Editing a nanobody against a DUF1828 domain protein

The target is a DUF1828 domain-containing protein from Ligilactobacillus agilis: MQTNLISNVMPIDNDSVVITSIAVDYLHDSIEIFKNKDGVLSDDGYTFNNLVNLLDFAKSWDNDEIERVCSRYGCTFNGDTSELICESGNIVYFIQCLTAVEAHVSALANFRVFSSVDKELSSLIDTLDNSQN

The starting nanobody, numbered sequentially along its chain, is: EVQLVESGGGLVQAGESLRLSCAASGSISYIREMGWYRQPPGKQREGVAAIGRQGNAIYAESVKGRFAISKANAKNTVYLQMNSLRPEDTAVYYCKVYLPRKRYWGQGTQVTVSS

A model of the two together, with the target as the first chain:
């Protein structure tokens, strides 16, 4: 069985191509990756837009935590452009990064809905912890 | 270079339905995603629904089960069927189209739901 992670490559201007993968995102659409002339990969801000703007998971999106998730895969998050970026050009690691960011944010968003009872307990625990430090 | 024309808004009573349309024209080689956003009075613009290239849809929690997004690829047109409308659905509704590295917004269409 031949397994190809990449299903299509299409030029979008003189500098860049769109790479379509067989992996799917949170919408169950094929993940698309933009590659510039220097080999740098970007998601064009698509992950941030879907999770924060469409799904309203803004409270679960913390730039420092997203950067830490990205660093596990040699990737970064640009808070100015809202892009996930992989400068190494490693497509496999970048797809893993995109998937990990989606999982991180959606899990936290679902956890917040679950935790209304835990909010009152956490406030009590914080009171006790602050008496130590 | 890409123009978006929304239509289908108006004034309706609670419980009624409306269907919004957004047609994209101009220099269009590839659409990544089409979606609907809305701005309620005195609030920030919020996402409503989006449909990806393969036809998979995502919805804001507040509209799941009541709204349905669909598209006609041959016309570069996205639709929003809004059923069981409530007064809190009152807003200016905007179409958004994602092309690679480009994002276009429509001018907005008013939807008003009276109780």
């Amino acid at each position: 069985m031949q397994t190809n992670l990449i299903s299509n490559v299409m030029p979008i201007d003189n500098d860049s191509v769109v790479i379509t993968s067989i992996a799917v995102d949170y919408l169950h659409d094929s993940i698309e990756i933009f590659k510039n002339k220097d080999g740098v990969l970007s998601d064009d801000g698509y992950t941030f837009n879907n999770l924060v703007n469409l799904l309203d998971f803004a409270k679960s999106w913390d730039n420092d935590e997203i950067e830490r998730v990205c660093s596990r895969y040699g990737c970064t998050f640009n808070g100015d452009t809202s892009e996930l970026i992989c400068e190494s050009g490693n497509i496999v690691y970048f797809i893993q990064c995109l998937t990990a960011v989606e999982a991180h944010v959606s899990a936290l968003a679902n956890f917040r809905v679950f935790s209304s009872v835990d909010k009152e307990l956490s406030s009590l625990i914080d009171t006790l912890d602050n008496s130590q430090n | 270079e890409v123009q978006l024309v929304e239509s289908g808004g108006g004034l309706v009573q609670a419980g009624e339905s409306l269907r919004l349309s957004c047609a994209a024209s101009g220099s269009i080689s590839y659409i990544r995603e089409m979606g609907w956003y809305r701005q309620p009075p005195g609030k920030q613009r919020e996402g409503v629904a989006a449909i990806g290239r393969q036809g998979n849809a995502i919805y804001a929690e507040s509209v799941k089960g009541r709204f349905a997004i669909s598209k006609a690829n041959a016309k570069n047109t996205v639709y929003l069927q809004m059923n069981s409308l409530r007064p809190e659905d009152t807003a200016v509704y905007y179409c958004k189209v994602y092309l690679p590295r480009k994002r276009y917004w429509g001018q907005g269409t008013q939807v008003t739901v009276s109780s």

All structures and binding effects here come from computer prediction, not from laboratory measurement.

G52N+N56Q, both in CDR2, is predicted to weaken binding. In the starting design, Gly52 only grazes the target's Asp29, while Asn56 rests on the target's His28 and hydrogen bonds to its backbone. Both replacements need more room beside this target loop, but the variant has no reliable pose to show which matters. The starting design remains the incumbent, the best so far.

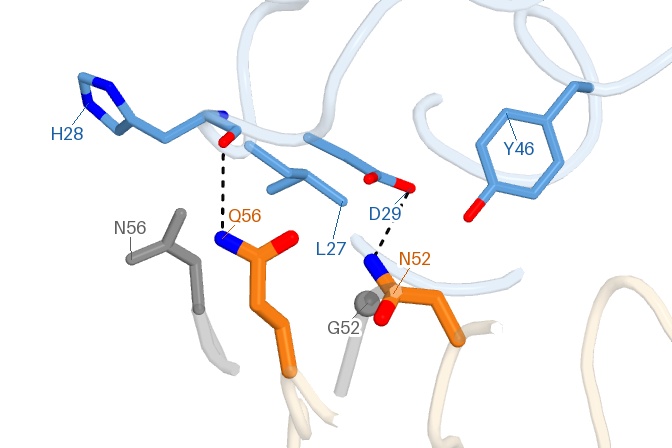
G52N and N56Q near target Leu27, His28, Asp29 and Tyr46, with old side chains gray, new ones orange and target residues blue. These views use one predicted model apiece and draw its polar contacts as dashes; the text goes by what most predictions agree on, which may be fewer bonds.

According to the prediction, the A50I+Y98E+P100Y variant binds far worse than the incumbent. Ala50 in CDR2 sits against the target's Leu54. In CDR3, Tyr98 lies on target Tyr46 and Asn49, and Pro100 meets target Ile12, Val18 and Phe34. The variant cannot be placed confidently, though crowding those hydrophobic contacts or trading a ring for a charge could each be costly.

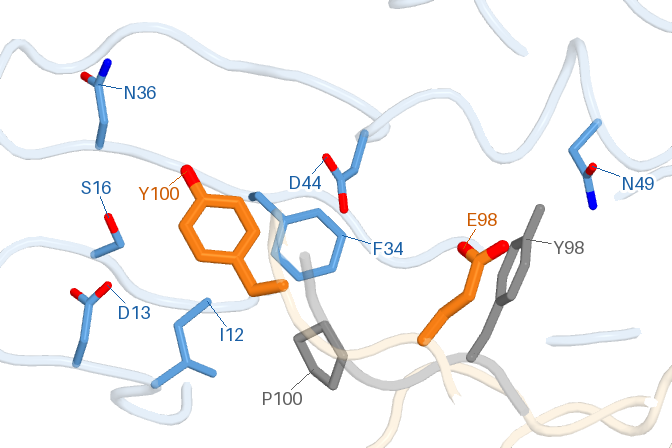
Y98E and P100Y with target Ile12, Phe34, Asp44 and Asn49.

If Y98W is made alone, the binder is expected to bind better. Tryptophan gives up tyrosine's hydrogen bond to the target's Asn49, forms one to Asp44, and covers Gly45 as well as Tyr46 and Asn49. A broader ring with its own hydrogen bond donor seems to suit this surface, despite some contacts lost elsewhere. This variant becomes the incumbent.

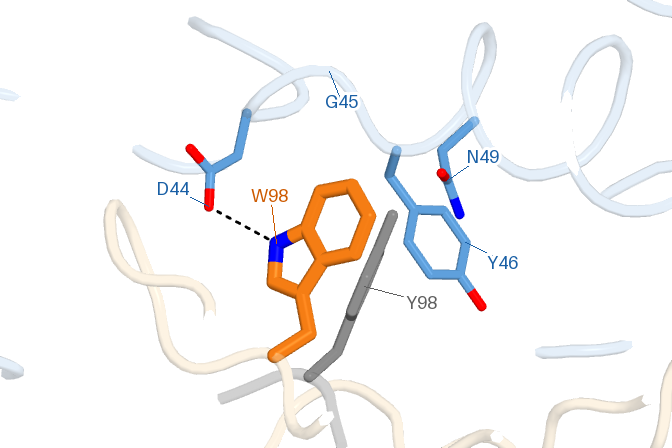
Y98W with target Asp44, Gly45, Tyr46 and Asn49.

After Q54D in CDR2, the predicted affinity is about the same. Gln54 hydrogen bonds to the target's Ser30. Aspartate keeps that interaction and adds backbone hydrogen bonding with target Asp29 and Ser30, but brings a negative charge close to Asp29. The gains and the repulsion may cancel, and the edit is not kept.

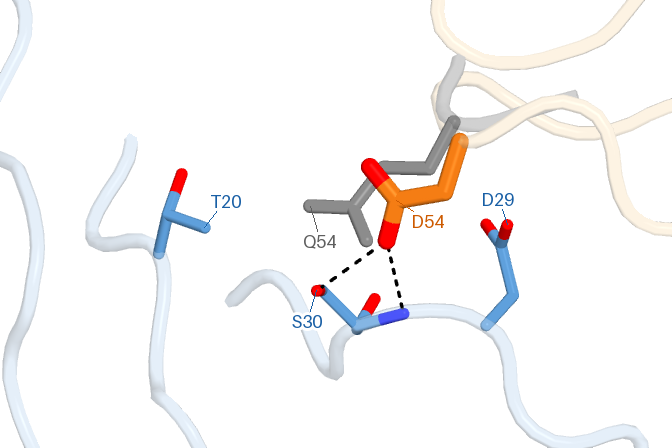
Q54D with target Thr20, Asp29 and Ser30.

Q54E has essentially no effect on predicted binding. Glutamate lies against the target's Asp29 and Ser30 and bonds to both the side chain and backbone of Ser30, again with like charges close together. The position appears tolerant of either acid, and the incumbent stands.

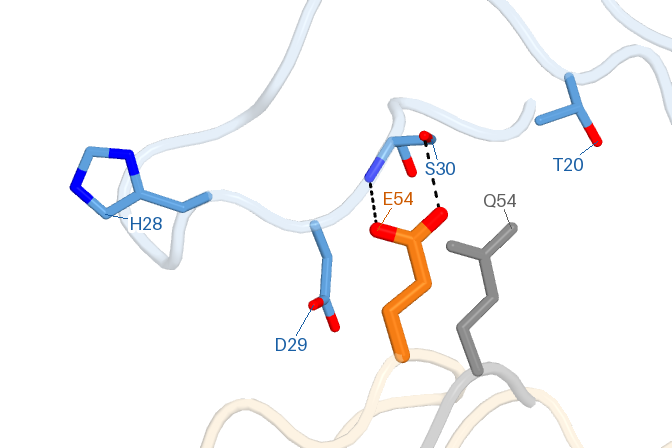
Q54E with target His28, Asp29 and Ser30.

The N56T variant is modelled as binding no differently from the incumbent. Asn56 hydrogen bonds to the target's Asp29 and the backbone of His28, whereas threonine simply leans on Asp29. Those bonds may be worth little, as often happens when water can supply alternatives. Asn56 stays.

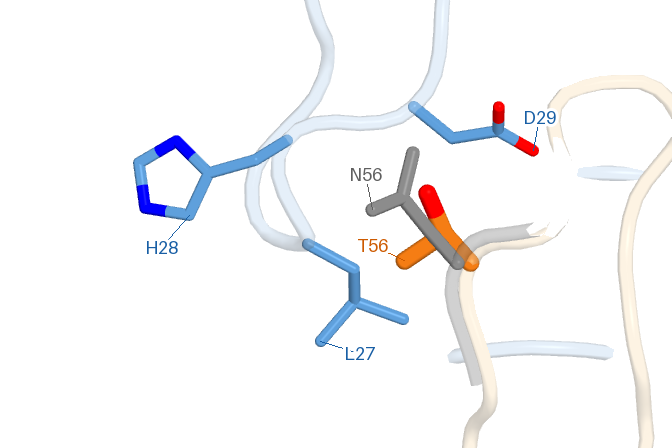
N56T with target Leu27, His28 and Asp29.

If W98Y+R101N is made, the binder is predicted to bind far worse. Going back to tyrosine loses the tryptophan's contacts with target Asp44, Gly45 and Tyr46. Arg101, also in CDR3, lies on target Phe34 and forms salt bridges with Asp44 and Glu83, while the short, neutral asparagine retains only the backbone hydrogen bond to Asp44. The reversal undoes an earlier gain, so the arginine's share of the drop is unclear.

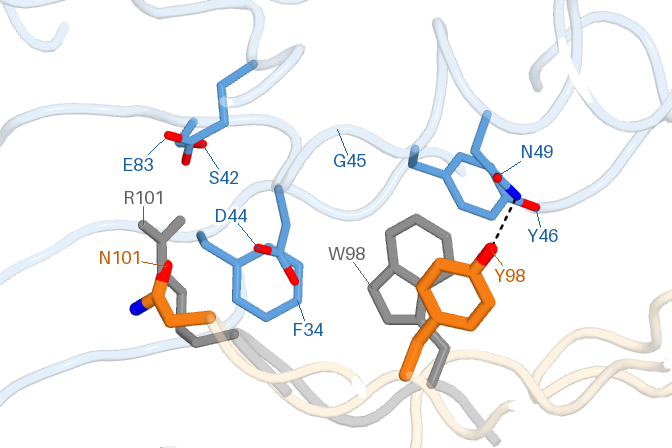
W98Y and R101N with target Phe34, Asp44, Tyr46, Asn49 and Glu83.

After Y30F+R32N+P100D, the computed affinity is far lower. In CDR1, the binder's Tyr30 touches target Met10 and Val18 and hydrogen bonds to Glu32, while its Arg32 pairs with that same glutamate and lies on Tyr46. The edits remove the hydroxyl and the positive charge, and put an acid where Pro100 meets target Ile12 and Val18. Any of these could hurt, and no dependable pose emerges.

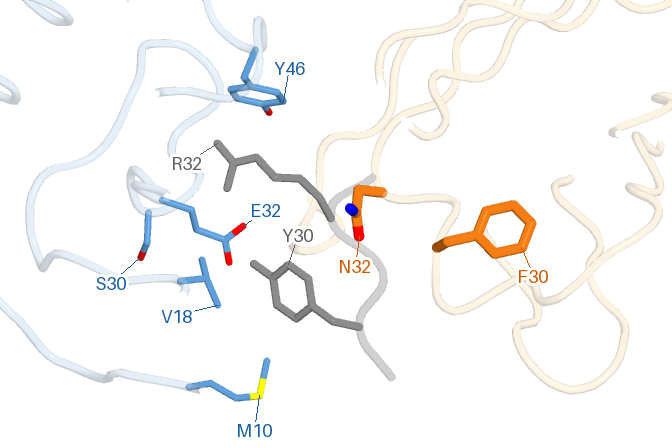
Y30F and R32N with target Met10, Val18, Glu32 and Tyr46.

L99I in CDR3 leaves predicted binding about unchanged. Leucine and isoleucine both only brush the target's Asp44, so there is probably little for a different branching pattern to alter. Leu99 stays.

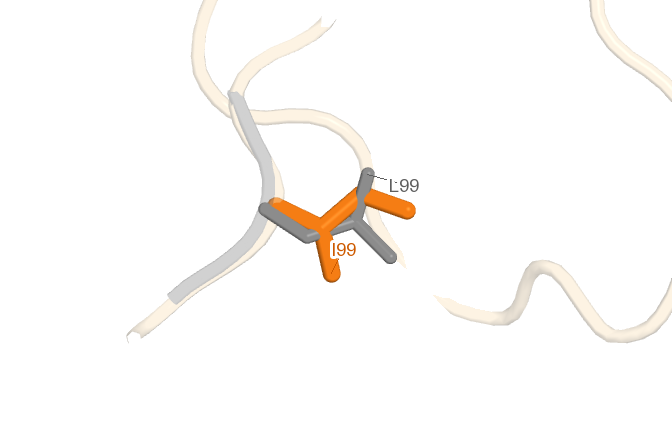
L99I, with no target residue close enough to be drawn.

According to the prediction, the E33Q+I58L variant binds better than the incumbent. In CDR1, Gln33 still lies against the target's Tyr46, but hydrogen bonds to Asn50 where the glutamate bonded to Tyr46. In CDR2, Leu58 meets the same target residues as isoleucine did: Leu27, Asn50, Leu54 and Leu55. Shedding a negative charge against an acidic target may help, as may a better leucine fit, and the two are not separated. This is the new incumbent.

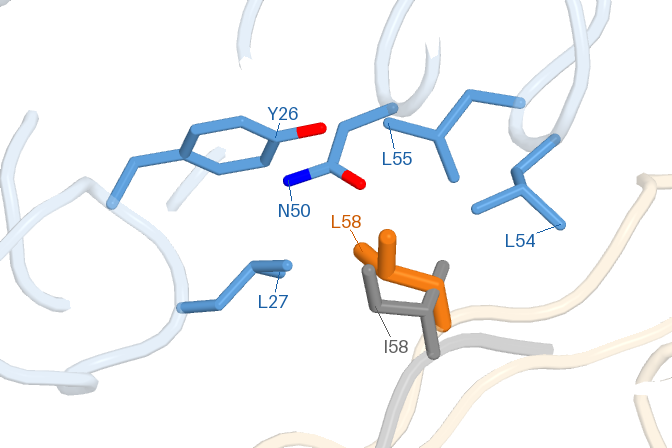
I58L with target Leu27, Asn50, Leu54 and Leu55.

If R32H+G52Y+Y59R is made, binding is expected to be far worse. His32 still hydrogen bonds to the target's Glu32, but the arginine's salt bridge is gone, as is the one from binder Arg53. Tyr52 gains contacts with target Leu27, Asp29 and Asn50, while position 59 in CDR2 goes from marginal contact to nothing steady. Lost charge pairing is a plausible cause, though the bulky tyrosine could also disturb its neighbors.

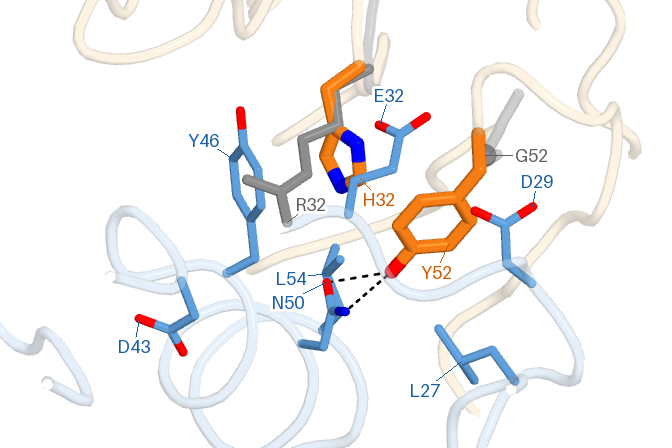
R32H and G52Y with target Leu27, Asp29, Glu32, Tyr46 and Asn50.

After R32E+L58Y, the predicted affinity is far lower. The binder's new glutamate leaves target Glu32 and Tyr46 and settles by Phe34 and Asp44, facing a like charge. Tyr58 keeps contact with the target's leucines and bonds to the backbone of Leu54. Binder Trp98 also loses its hydrogen bond to Asp44. The charge reversal looks the likelier problem, although it is not tested alone.

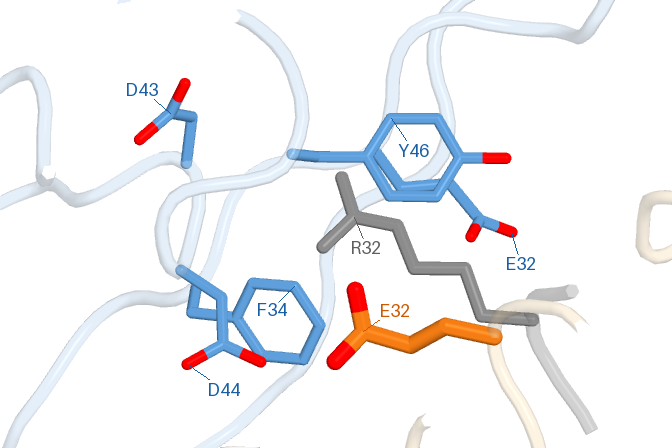
R32E with target Glu32, Phe34, Asp44 and Tyr46.

Q33N+R101S greatly weakens predicted binding. Asn33 still touches the target's Tyr46 but lacks glutamine's hydrogen bond to Asn50. Ser101 keeps the backbone bond to target Asp44, which needs no particular side chain, but loses the Phe34 contact and the salt bridges to Asp44 and Glu83. Either shortening might account for the drop.

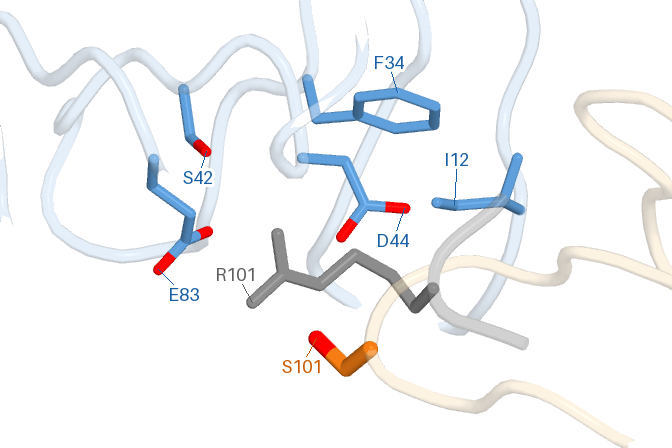
R101S with target Phe34, Asp44 and Glu83.

The Y30F+R32D variant is predicted to bind far worse than the incumbent. Phe30 stays on the target's Met10 but has no hydroxyl to offer Glu32. The aspartate at binder position 32 bonds to target Tyr46, yet sits near the negative charges of both Glu32 and Asp44. Replacing a salt bridge with repulsion probably outweighs that new bond.

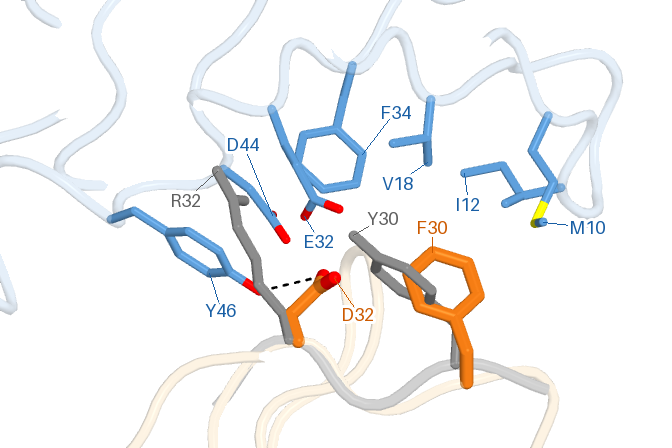
Y30F and R32D with target Met10, Glu32, Asp44 and Tyr46.

If R32N+L99F is made, the modelled binder binds far worse. Asn32 hardly reaches the target's Glu32 and Tyr46, losing arginine's salt bridge and its hydrogen bonds to the backbones of Glu32 and Asp43. Phe99 is as peripheral as leucine was. This points toward the missing arginine and suggests that even a neutral replacement is costly.

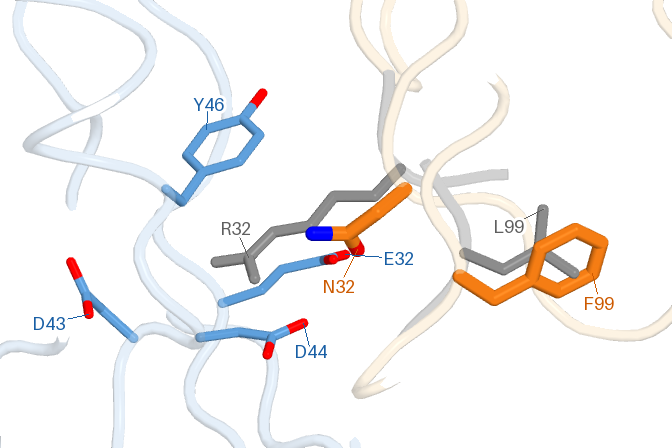
R32N and L99F with target Glu32, Asp43, Asp44 and Tyr46.

After Q33N alone, the computed affinity is far lower. One methylene shorter than glutamine, asparagine hydrogen bonds to the target's Tyr46 instead of Asn50, and binder Arg101 loses its salt bridge to Asp44. Reach seems to matter here. Since this edit is so damaging by itself, the earlier Q33N+R101S result says little about Arg101.

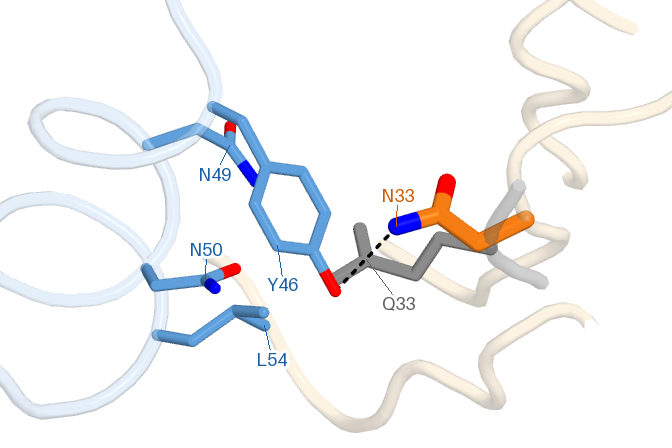
Q33N with target Tyr46, Asn49, Asn50 and Leu54.

S29D+G52T+Q54E is predicted to improve binding. Binder position 29 in CDR1 has no steady target contact before or after. Thr52 rests on the target's Asp29 and hydrogen bonds to it, where glycine scarcely touched. Glu54 preserves glutamine's bonds to target Ser30 despite the nearby like charge, while binder Asn56 loses its hold on His28. Q54E alone made no real difference earlier, so a small hydroxyl side chain at 52 is the most plausible source of the gain, though it is not isolated. All three edits are kept.

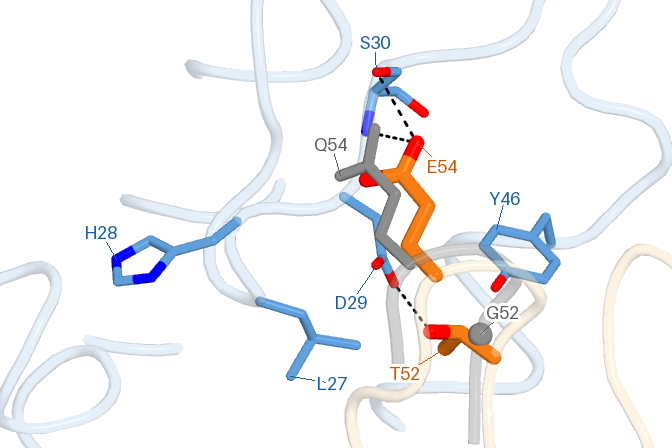
G52T and Q54E with target Leu27, His28, Asp29 and Ser30.

That variant is the best overall, with a confidently modelled interface and far better predicted binding than the start. It carries S29D+E33Q+G52T+Q54E+I58L+Y98W: EVQLVESGGGLVQAGESLRLSCAASGSIDYIRQMGWYRQPPGKQREGVAAITREGNALYAESVKGRFAISKANAKNTVYLQMNSLRPEDTAVYYCKVWLPRKRYWGQGTQVTVSS

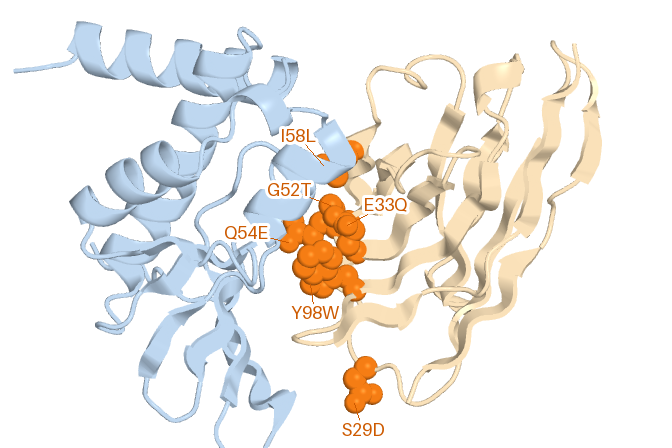
The final complex, with the target pale blue, the binder pale orange and side chains that differ from the start as orange spheres.

For this target, the predictions favor tryptophan at binder position 98, spread over the target's Asp44 to Asn49 surface, and glutamine at 33, long enough to reach target Asn50. Single edits support both choices. They also favor Arg32 facing target Glu32, since every variant that replaces it fares far worse, though always alongside other edits.

With less direct evidence, the favored design has Tyr30 bonding to target Glu32, Thr52 bonding to target Asp29, and Arg101 and Arg103 beside target Asp44. Its nonpolar contacts use modest side chains, with Ala50 and Leu58 against the target's leucines and Pro100 against its Ile12, Val18 and Phe34. Binder positions 54, 56 and 99 tolerate the substitutions tried singly. The predictions argue against shortening Gln33, shrinking Trp98, or giving up the positive charge at 32, whether for a neutral side chain or an acid.